Recognition of a lysine on ribosomal protein uS10 by an antibody Fv

An exposed lysine, its positive charge held out on a flexible stalk, is the landmark of this site on uS10, a small ribosomal subunit protein from the TACK group of archaea. The binder is an antibody Fv, numbered sequentially along each of its chains.

Target: MTEILRIELVSVNPESLEKVSRMFKEIADKMGVRVKGPIPLPTKRLRVTALRNPSGEGTNRYDKYELRIHKRIIDIPNPDERYIRSIMGITLPDDVKISIVLM

Starting design: VH: QVQLQQSGTELKKPGASVKISCKATGYTITYYDMEWIKQRPGHGLEWIGEILPYDGDTNYNENFKGKATFTANTSSNTVYMQLSSLTSEDSAVYYCARDDVEIGFDYWGQGTLVTVSA VL: DIVMTQSQKFMSTSVGDRVSVTCKASQNIKGFLAWYQEKPGQSPKTLIYSATKRYSGVPDRFTGSASGTDFTLTITNVQSEDLAEYFCQQYSNYPDTFGGGTKLEIK

The lysine is target K36, which lies in a loop and forms salt bridges with heavy D33, E35, E50 and D99. Heavy CDR-H2 reaches along that loop and over to K25 on a helix, while the light chain meets target T2, I4, R34, P77 and N78. All structures and outcomes here are computed predictions, untested by experiment. Each design is made from the best design so far and compared with it, and its swaps are discarded unless said to be kept.

The first design combines heavy V101->I, light F32->Y and light D96->A. The valine packs against target I4, K36, D75 and P77, the phenylalanine against T2, I4, P77 and N78, and the aspartate pairs with R34. The set is predicted to impair binding severely, and no reliable pose emerges. Crowding and the loss of a charge pair are both plausible causes.

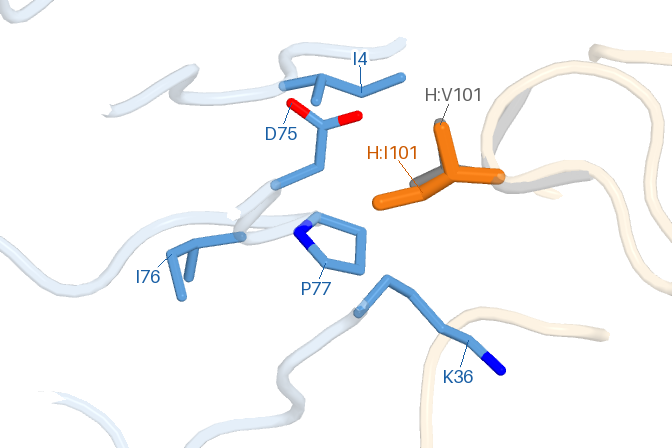
Heavy V101->I laid onto the earlier pose near target I4, K36, D75 and P77, with the old side chain gray, the new one orange and target residues blue. The close-ups each come from a single predicted structure, whose polar contacts are dashed; only those that persist from model to model count as bonds in the text.

Heavy D33->A and D99->W replace two partners of target K36, while light F32->W enlarges the ring lying on I4 and P77. Affinity is expected to fall sharply. The complex cannot be placed with confidence, perhaps because the lysine loses much of its countercharge just as bulky rings arrive.

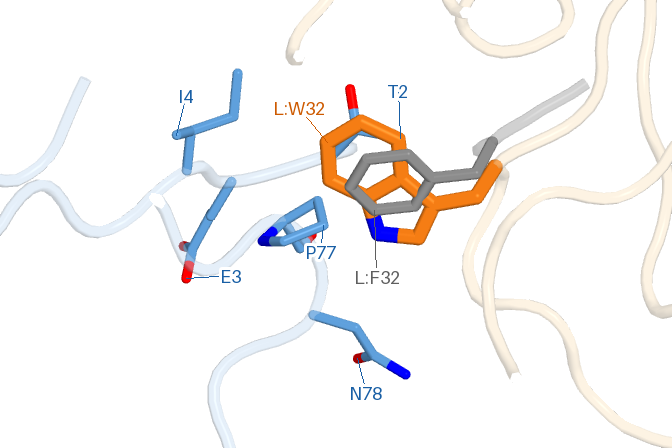
Light F32->W beside target T2, I4, P77 and N78.

Next come heavy I29->F, Y31->E and D33->E. I29 has no steady target contact, Y31 rests on target I39 and P40, and D33 pairs with K36. The prediction is for much weaker binding, with an uncertain pose. Glutamate suits a nonpolar patch poorly, and even a conserved charge may be misplaced by a longer side chain.

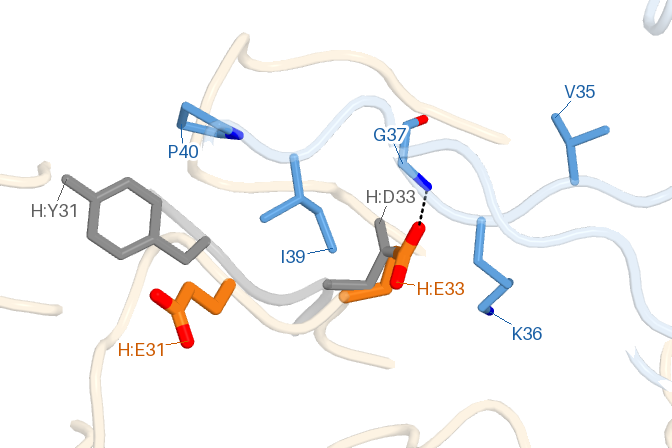
Heavy Y31->E and D33->E near target K36, I39 and P40.

Light S50->Q and S92->H change a serine that grazes target T2 and another that hydrogen bonds to N78. Together they are expected to reduce affinity greatly. No dependable pose results; one or both positions may lack room for a larger residue.

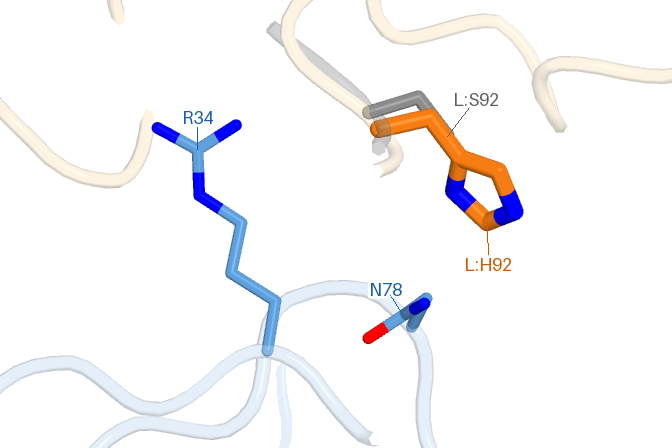
Light S92->H with target R34 and N78.

Heavy L52->G removes a side chain lying on target G37, and light G31->S adds one at the fringe of T2. Predicted binding suffers badly, and the docking becomes uncertain. A target glycine leaves its backbone open to close packing, and losing the leucine may uncover it.

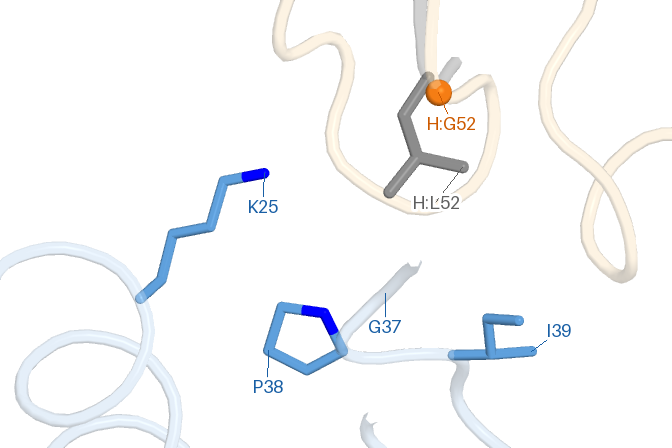
Heavy L52->G near target G37, P38 and I39.

Heavy L52->I reshapes the same contact with G37, alongside light K30->A, which removes a lysine that packs and hydrogen bonds with target N78. This pair is predicted to impair binding heavily, leaving no trustworthy pose. Isoleucine branches nearer the backbone than leucine and may fit differently, while alanine cannot offer a side-chain hydrogen bond.

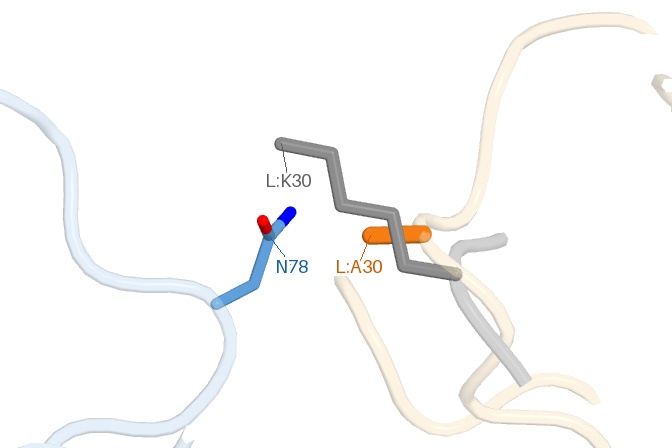
Light K30->A beside target N78.

Another design joins heavy D55->L with light F32->Y and Y94->N. The original residues pair with target K25, cover the patch around I4 and P77, and lie against R34, respectively. A steep drop in affinity is expected. The pose is unresolved, but giving up both a salt bridge and a ring against arginine could account for the drop.

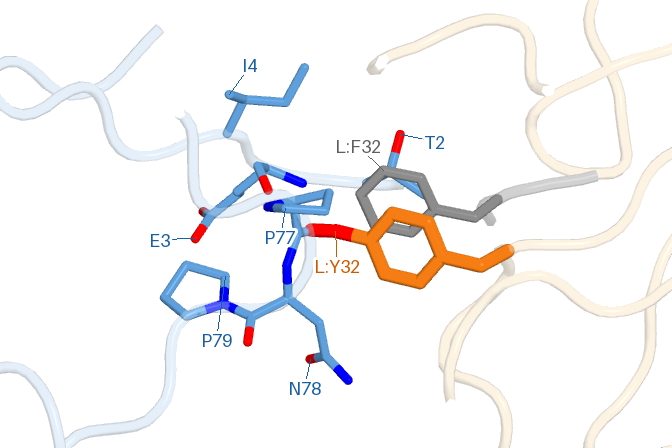
Light F32->Y among target T2, I4, P77 and N78.

Heavy D57->L, heavy V101->I and light Y94->W alter another salt bridge to target K25, the valine between I4 and K36, and the ring on R34. Binding is predicted to be far poorer, without a settled pose. Both designs with isoleucine at heavy 101 fare badly, which hints at a tight space, although that swap is never tested alone.

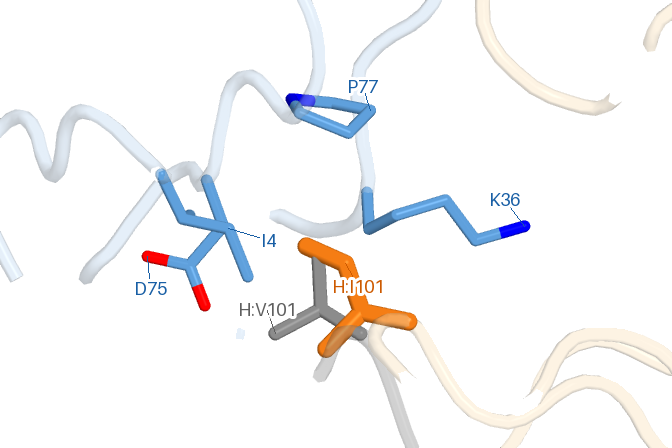
Heavy V101->I with target I4, K36, D75 and P77.

Light K30->S shortens the partner of target N78, and light Y91->F takes the hydroxyl from a residue that only brushes R34. The swaps are expected to reduce affinity. Serine preserves the hydrogen bond and packing with N78, and F91 makes a backbone hydrogen bond with R34, while heavy Y54 stops packing on target E18. These small shifts do not clearly explain the decline.

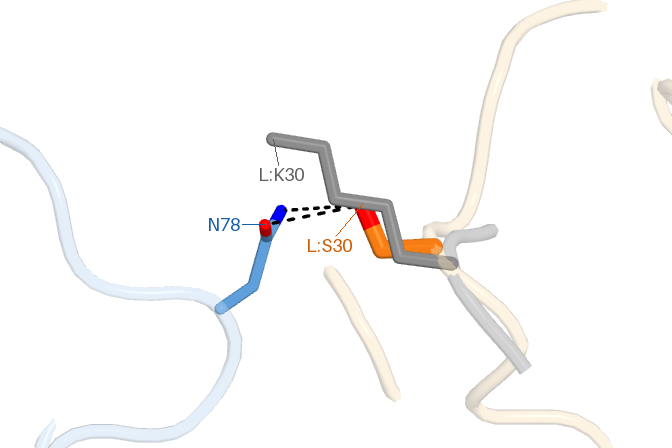
Light K30->S next to target N78.

Heavy Y54->F is paired with light N93->T. The tyrosine hydrogen bonds to target E18 and R72 and packs on E18, P38 and P40; the asparagine just skims R34 and N78. The pair is predicted to improve binding, and both swaps are kept in the new best design so far. F54 gives up the hydrogen bonds and packs on P38, P40 and R72, while T93 stays marginal. Heavy L52 gains packing on P38 and I39, and heavy D33 on K36. A fully nonpolar ring may settle better on the prolines, though the light swap could also contribute.

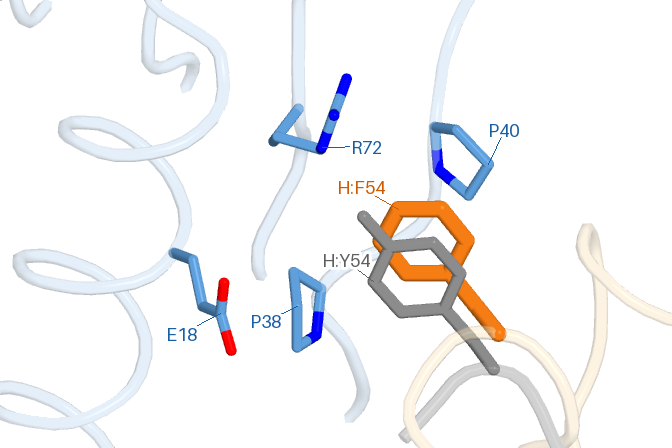
Heavy Y54->F among target E18, P38, P40 and R72.

Heavy D33->Y and E50->Y put rings in place of two acids paired with target K36. Modelled affinity falls a long way. Y33 packs on K36 and I39 and hydrogen bonds to the G37 backbone, whereas Y50 only grazes K25. Light Y91 and Y94 gain hydrogen bonds to R34 and K36, but heavy L52 loses its packing on G37 and P38, as does heavy F54 on P38. The new contacts apparently cannot repay the lost charges and disturbed packing.

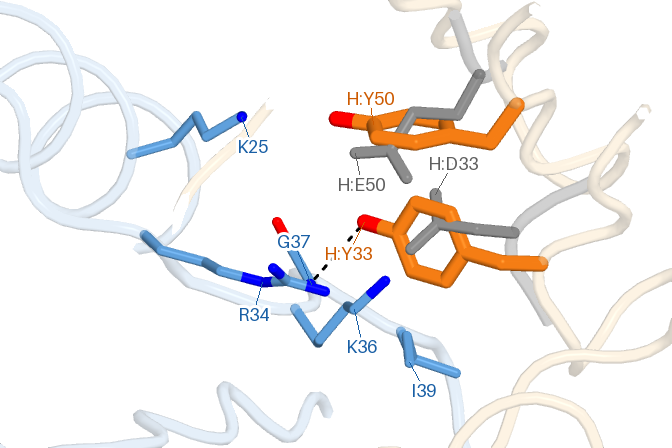
Heavy D33->Y and E50->Y with target K25, K36, G37 and I39.

Light K53->I and T93->E change a residue with no steady target contact and one at the edge of R34. They are predicted to impair binding. I53 remains out of contact, and E93 forms no salt bridge with the arginine, so the contacts leave this result unexplained.

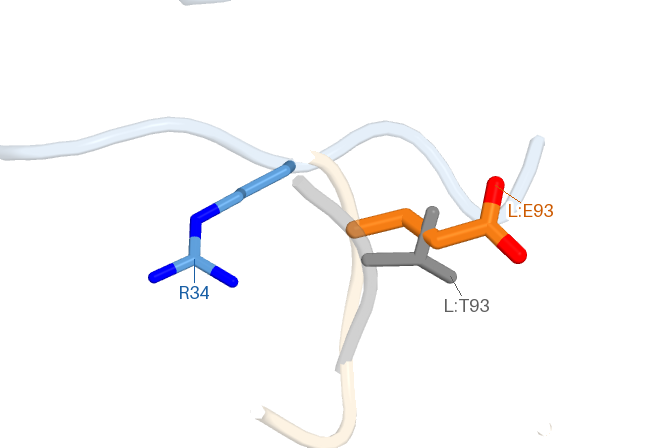
Light T93->E near target R34.

Heavy Y32->H and light G31->K alter slight contacts with target I39 and T2, while heavy D99->K reverses the charge of a K36 partner. The expected loss of affinity is large, and no convincing pose is found. Repulsion between the lysine at heavy 99 and target K36 is a likely cause.

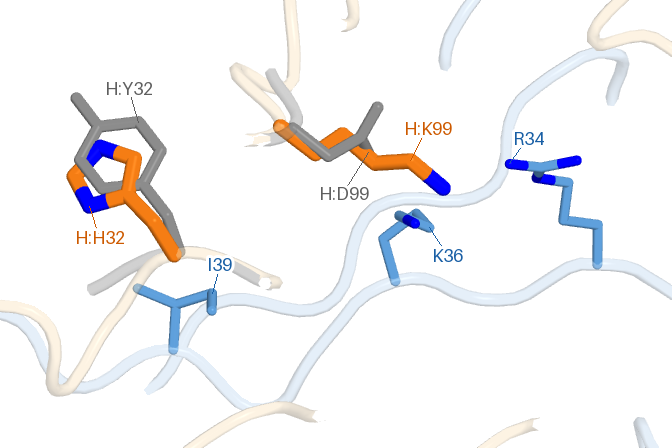
Heavy D99->K and Y32->H laid onto the earlier pose near target R34, K36 and I39.

Heavy Y31->N, heavy E50->L and light T93->V replace the ring on target I39 and P40, an acid paired with K36, and a marginal neighbor of R34. The combination is expected to enhance affinity, and all three swaps carry forward into the best design so far. Each new residue touches the target only lightly. Heavy D33 loses its packing on K36 and heavy L52 on I39, but light Y91 gains a backbone hydrogen bond with R34 and light Y94 a hydrogen bond to K36. Both bonds also appeared with tyrosine at heavy 50, so removing the glutamate may let the light chain engage. With heavy D33, E35 and D99 still present, the lysine may have enough countercharge.

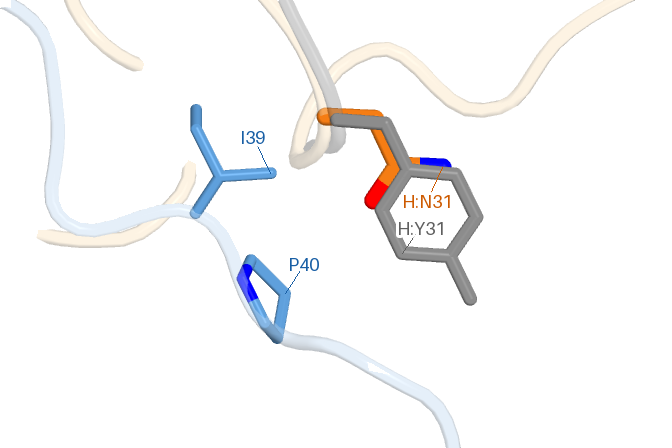
Heavy Y31->N beside target I39 and P40.

Heavy F54->Y restores the hydroxyl to the ring on target P38, P40 and R72, and light F32->H changes the ring covering I4 and P77. Binding is predicted to weaken drastically, with the pose in doubt. Both swaps add polarity against largely nonpolar surfaces, which may be costly.

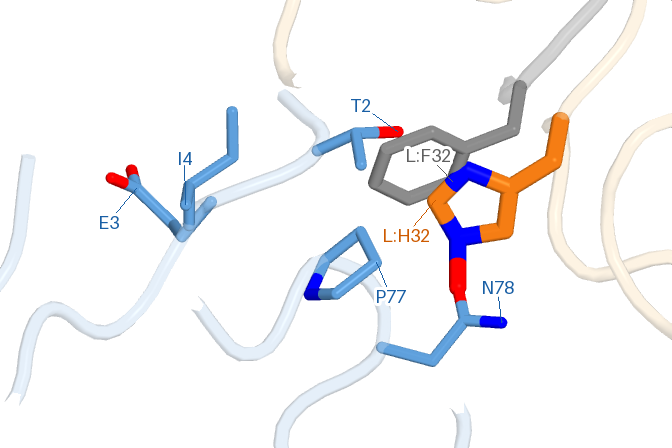
Light F32->H near target T2, I4, P77 and N78.

Heavy N31->Y and F54->Y bring back two starting residues, joined by light Y91->N. Beforehand, N31 skims target I39 and P40, F54 lies on P38, P40 and R72, and Y91 has its backbone hydrogen bond with R34. The design is expected to reduce affinity markedly. Both tyrosines recover their original contacts, N91 keeps the bond and packs on R34, and light S92 hydrogen bonds to N78, although heavy L52 loses P38. Added contacts evidently need not help; the loss of the Y91 ring or the return of the Y54 hydroxyl may outweigh them.

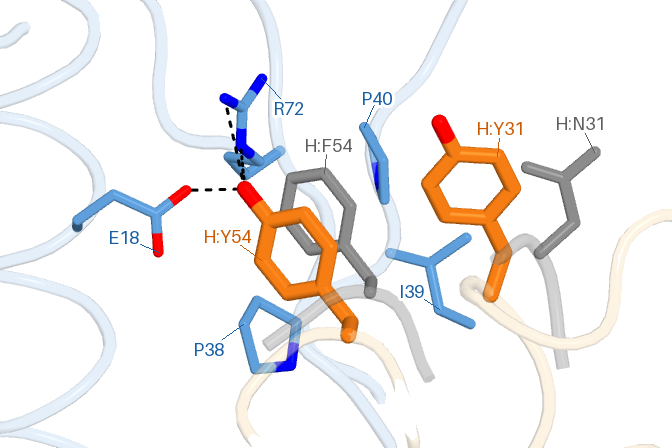
Heavy F54->Y and N31->Y with target E18, P38, I39, P40 and R72.

Heavy T30->V, light S50->T and light Y94->E come next. T30 borders target I39 and P40, S50 packs and hydrogen bonds with T2, and Y94 lies on R34 while hydrogen bonding to K36. Computed binding is much worse. V30 stays peripheral, heavy N31 gains packing on I39, and T50 keeps only the packing on T2. E94 packs and forms a salt bridge with R34 but lets go of K36. Since light D96 already pairs with the arginine, another acid may be worth less than the lost hydrogen bonds.

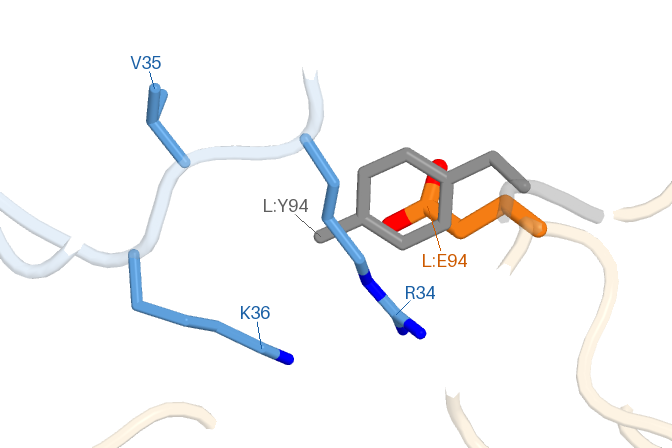
Light Y94->E beside target R34 and K36.

Heavy T30->Y and light S92->G change residues on the margins of target P40 and N78, respectively, while heavy D55->H replaces a partner of K25. The set is predicted to impair binding strongly. Y30 and G92 remain marginal, and H55 hydrogen bonds to target E18 instead. Heavy D57 also loses its salt bridge to K25, and heavy L52 its packing on P38. Leaving K25 unpaired is a probable cost.

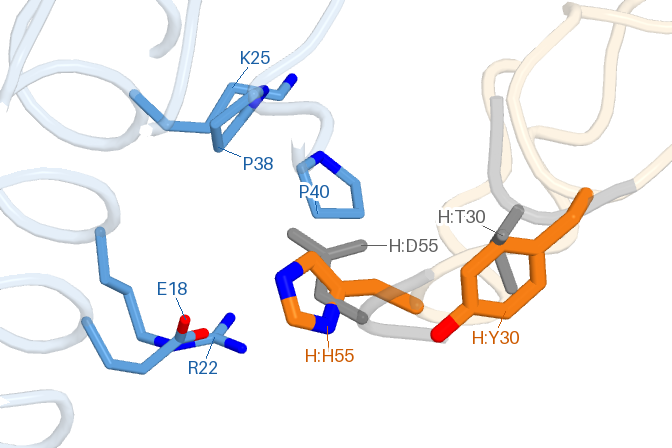
Heavy D55->H and T30->Y near target E18, K25, P38 and P40.

The best design overall carries heavy Y31->N, E50->L and Y54->F with light N93->V. It has a confidently modelled interface and is predicted to bind far better than the starting design.

Final design: VH: QVQLQQSGTELKKPGASVKISCKATGYTITNYDMEWIKQRPGHGLEWIGLILPFDGDTNYNENFKGKATFTANTSSNTVYMQLSSLTSEDSAVYYCARDDVEIGFDYWGQGTLVTVSA VL: DIVMTQSQKFMSTSVGDRVSVTCKASQNIKGFLAWYQEKPGQSPKTLIYSATKRYSGVPDRFTGSASGTDFTLTITNVQSEDLAEYFCQQYSVYPDTFGGGTKLEIK

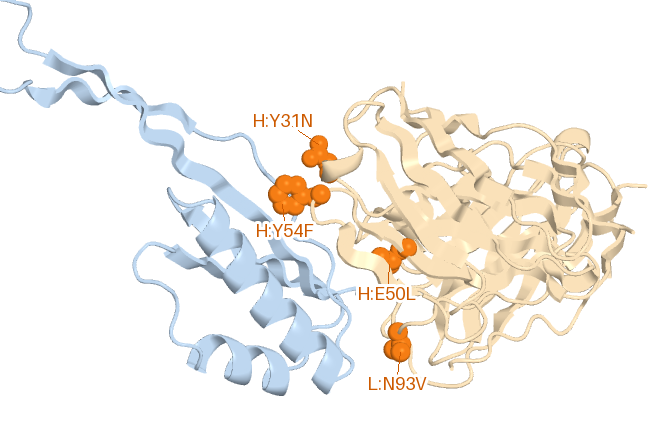
The final complex, with the target pale blue, the binder pale orange and side chains that differ from the start as orange spheres.

The predictions favor a binder that answers each exposed positive charge: heavy D33, E35 and D99 for target K36, heavy D55 and D57 for K25, and light D96 for R34. Light Y94 links R34 and K36 through its ring and hydroxyl, while heavy 50 can do without an acid. Between the charges, they favor closely fitted nonpolar side chains: heavy L52 on G37 and P38, heavy F54 on the prolines and R72, heavy V101 between I4 and K36, and light F32 over I4 and P77. Light S50 and K30 hold the edge at T2 and N78.

Because every design combines swaps, these preferences are inferences. The predictions argue against removing or reversing the retained acids, enlarging the fitted residues or making them polar, and trading an established contact for a new hydrogen bond or salt bridge.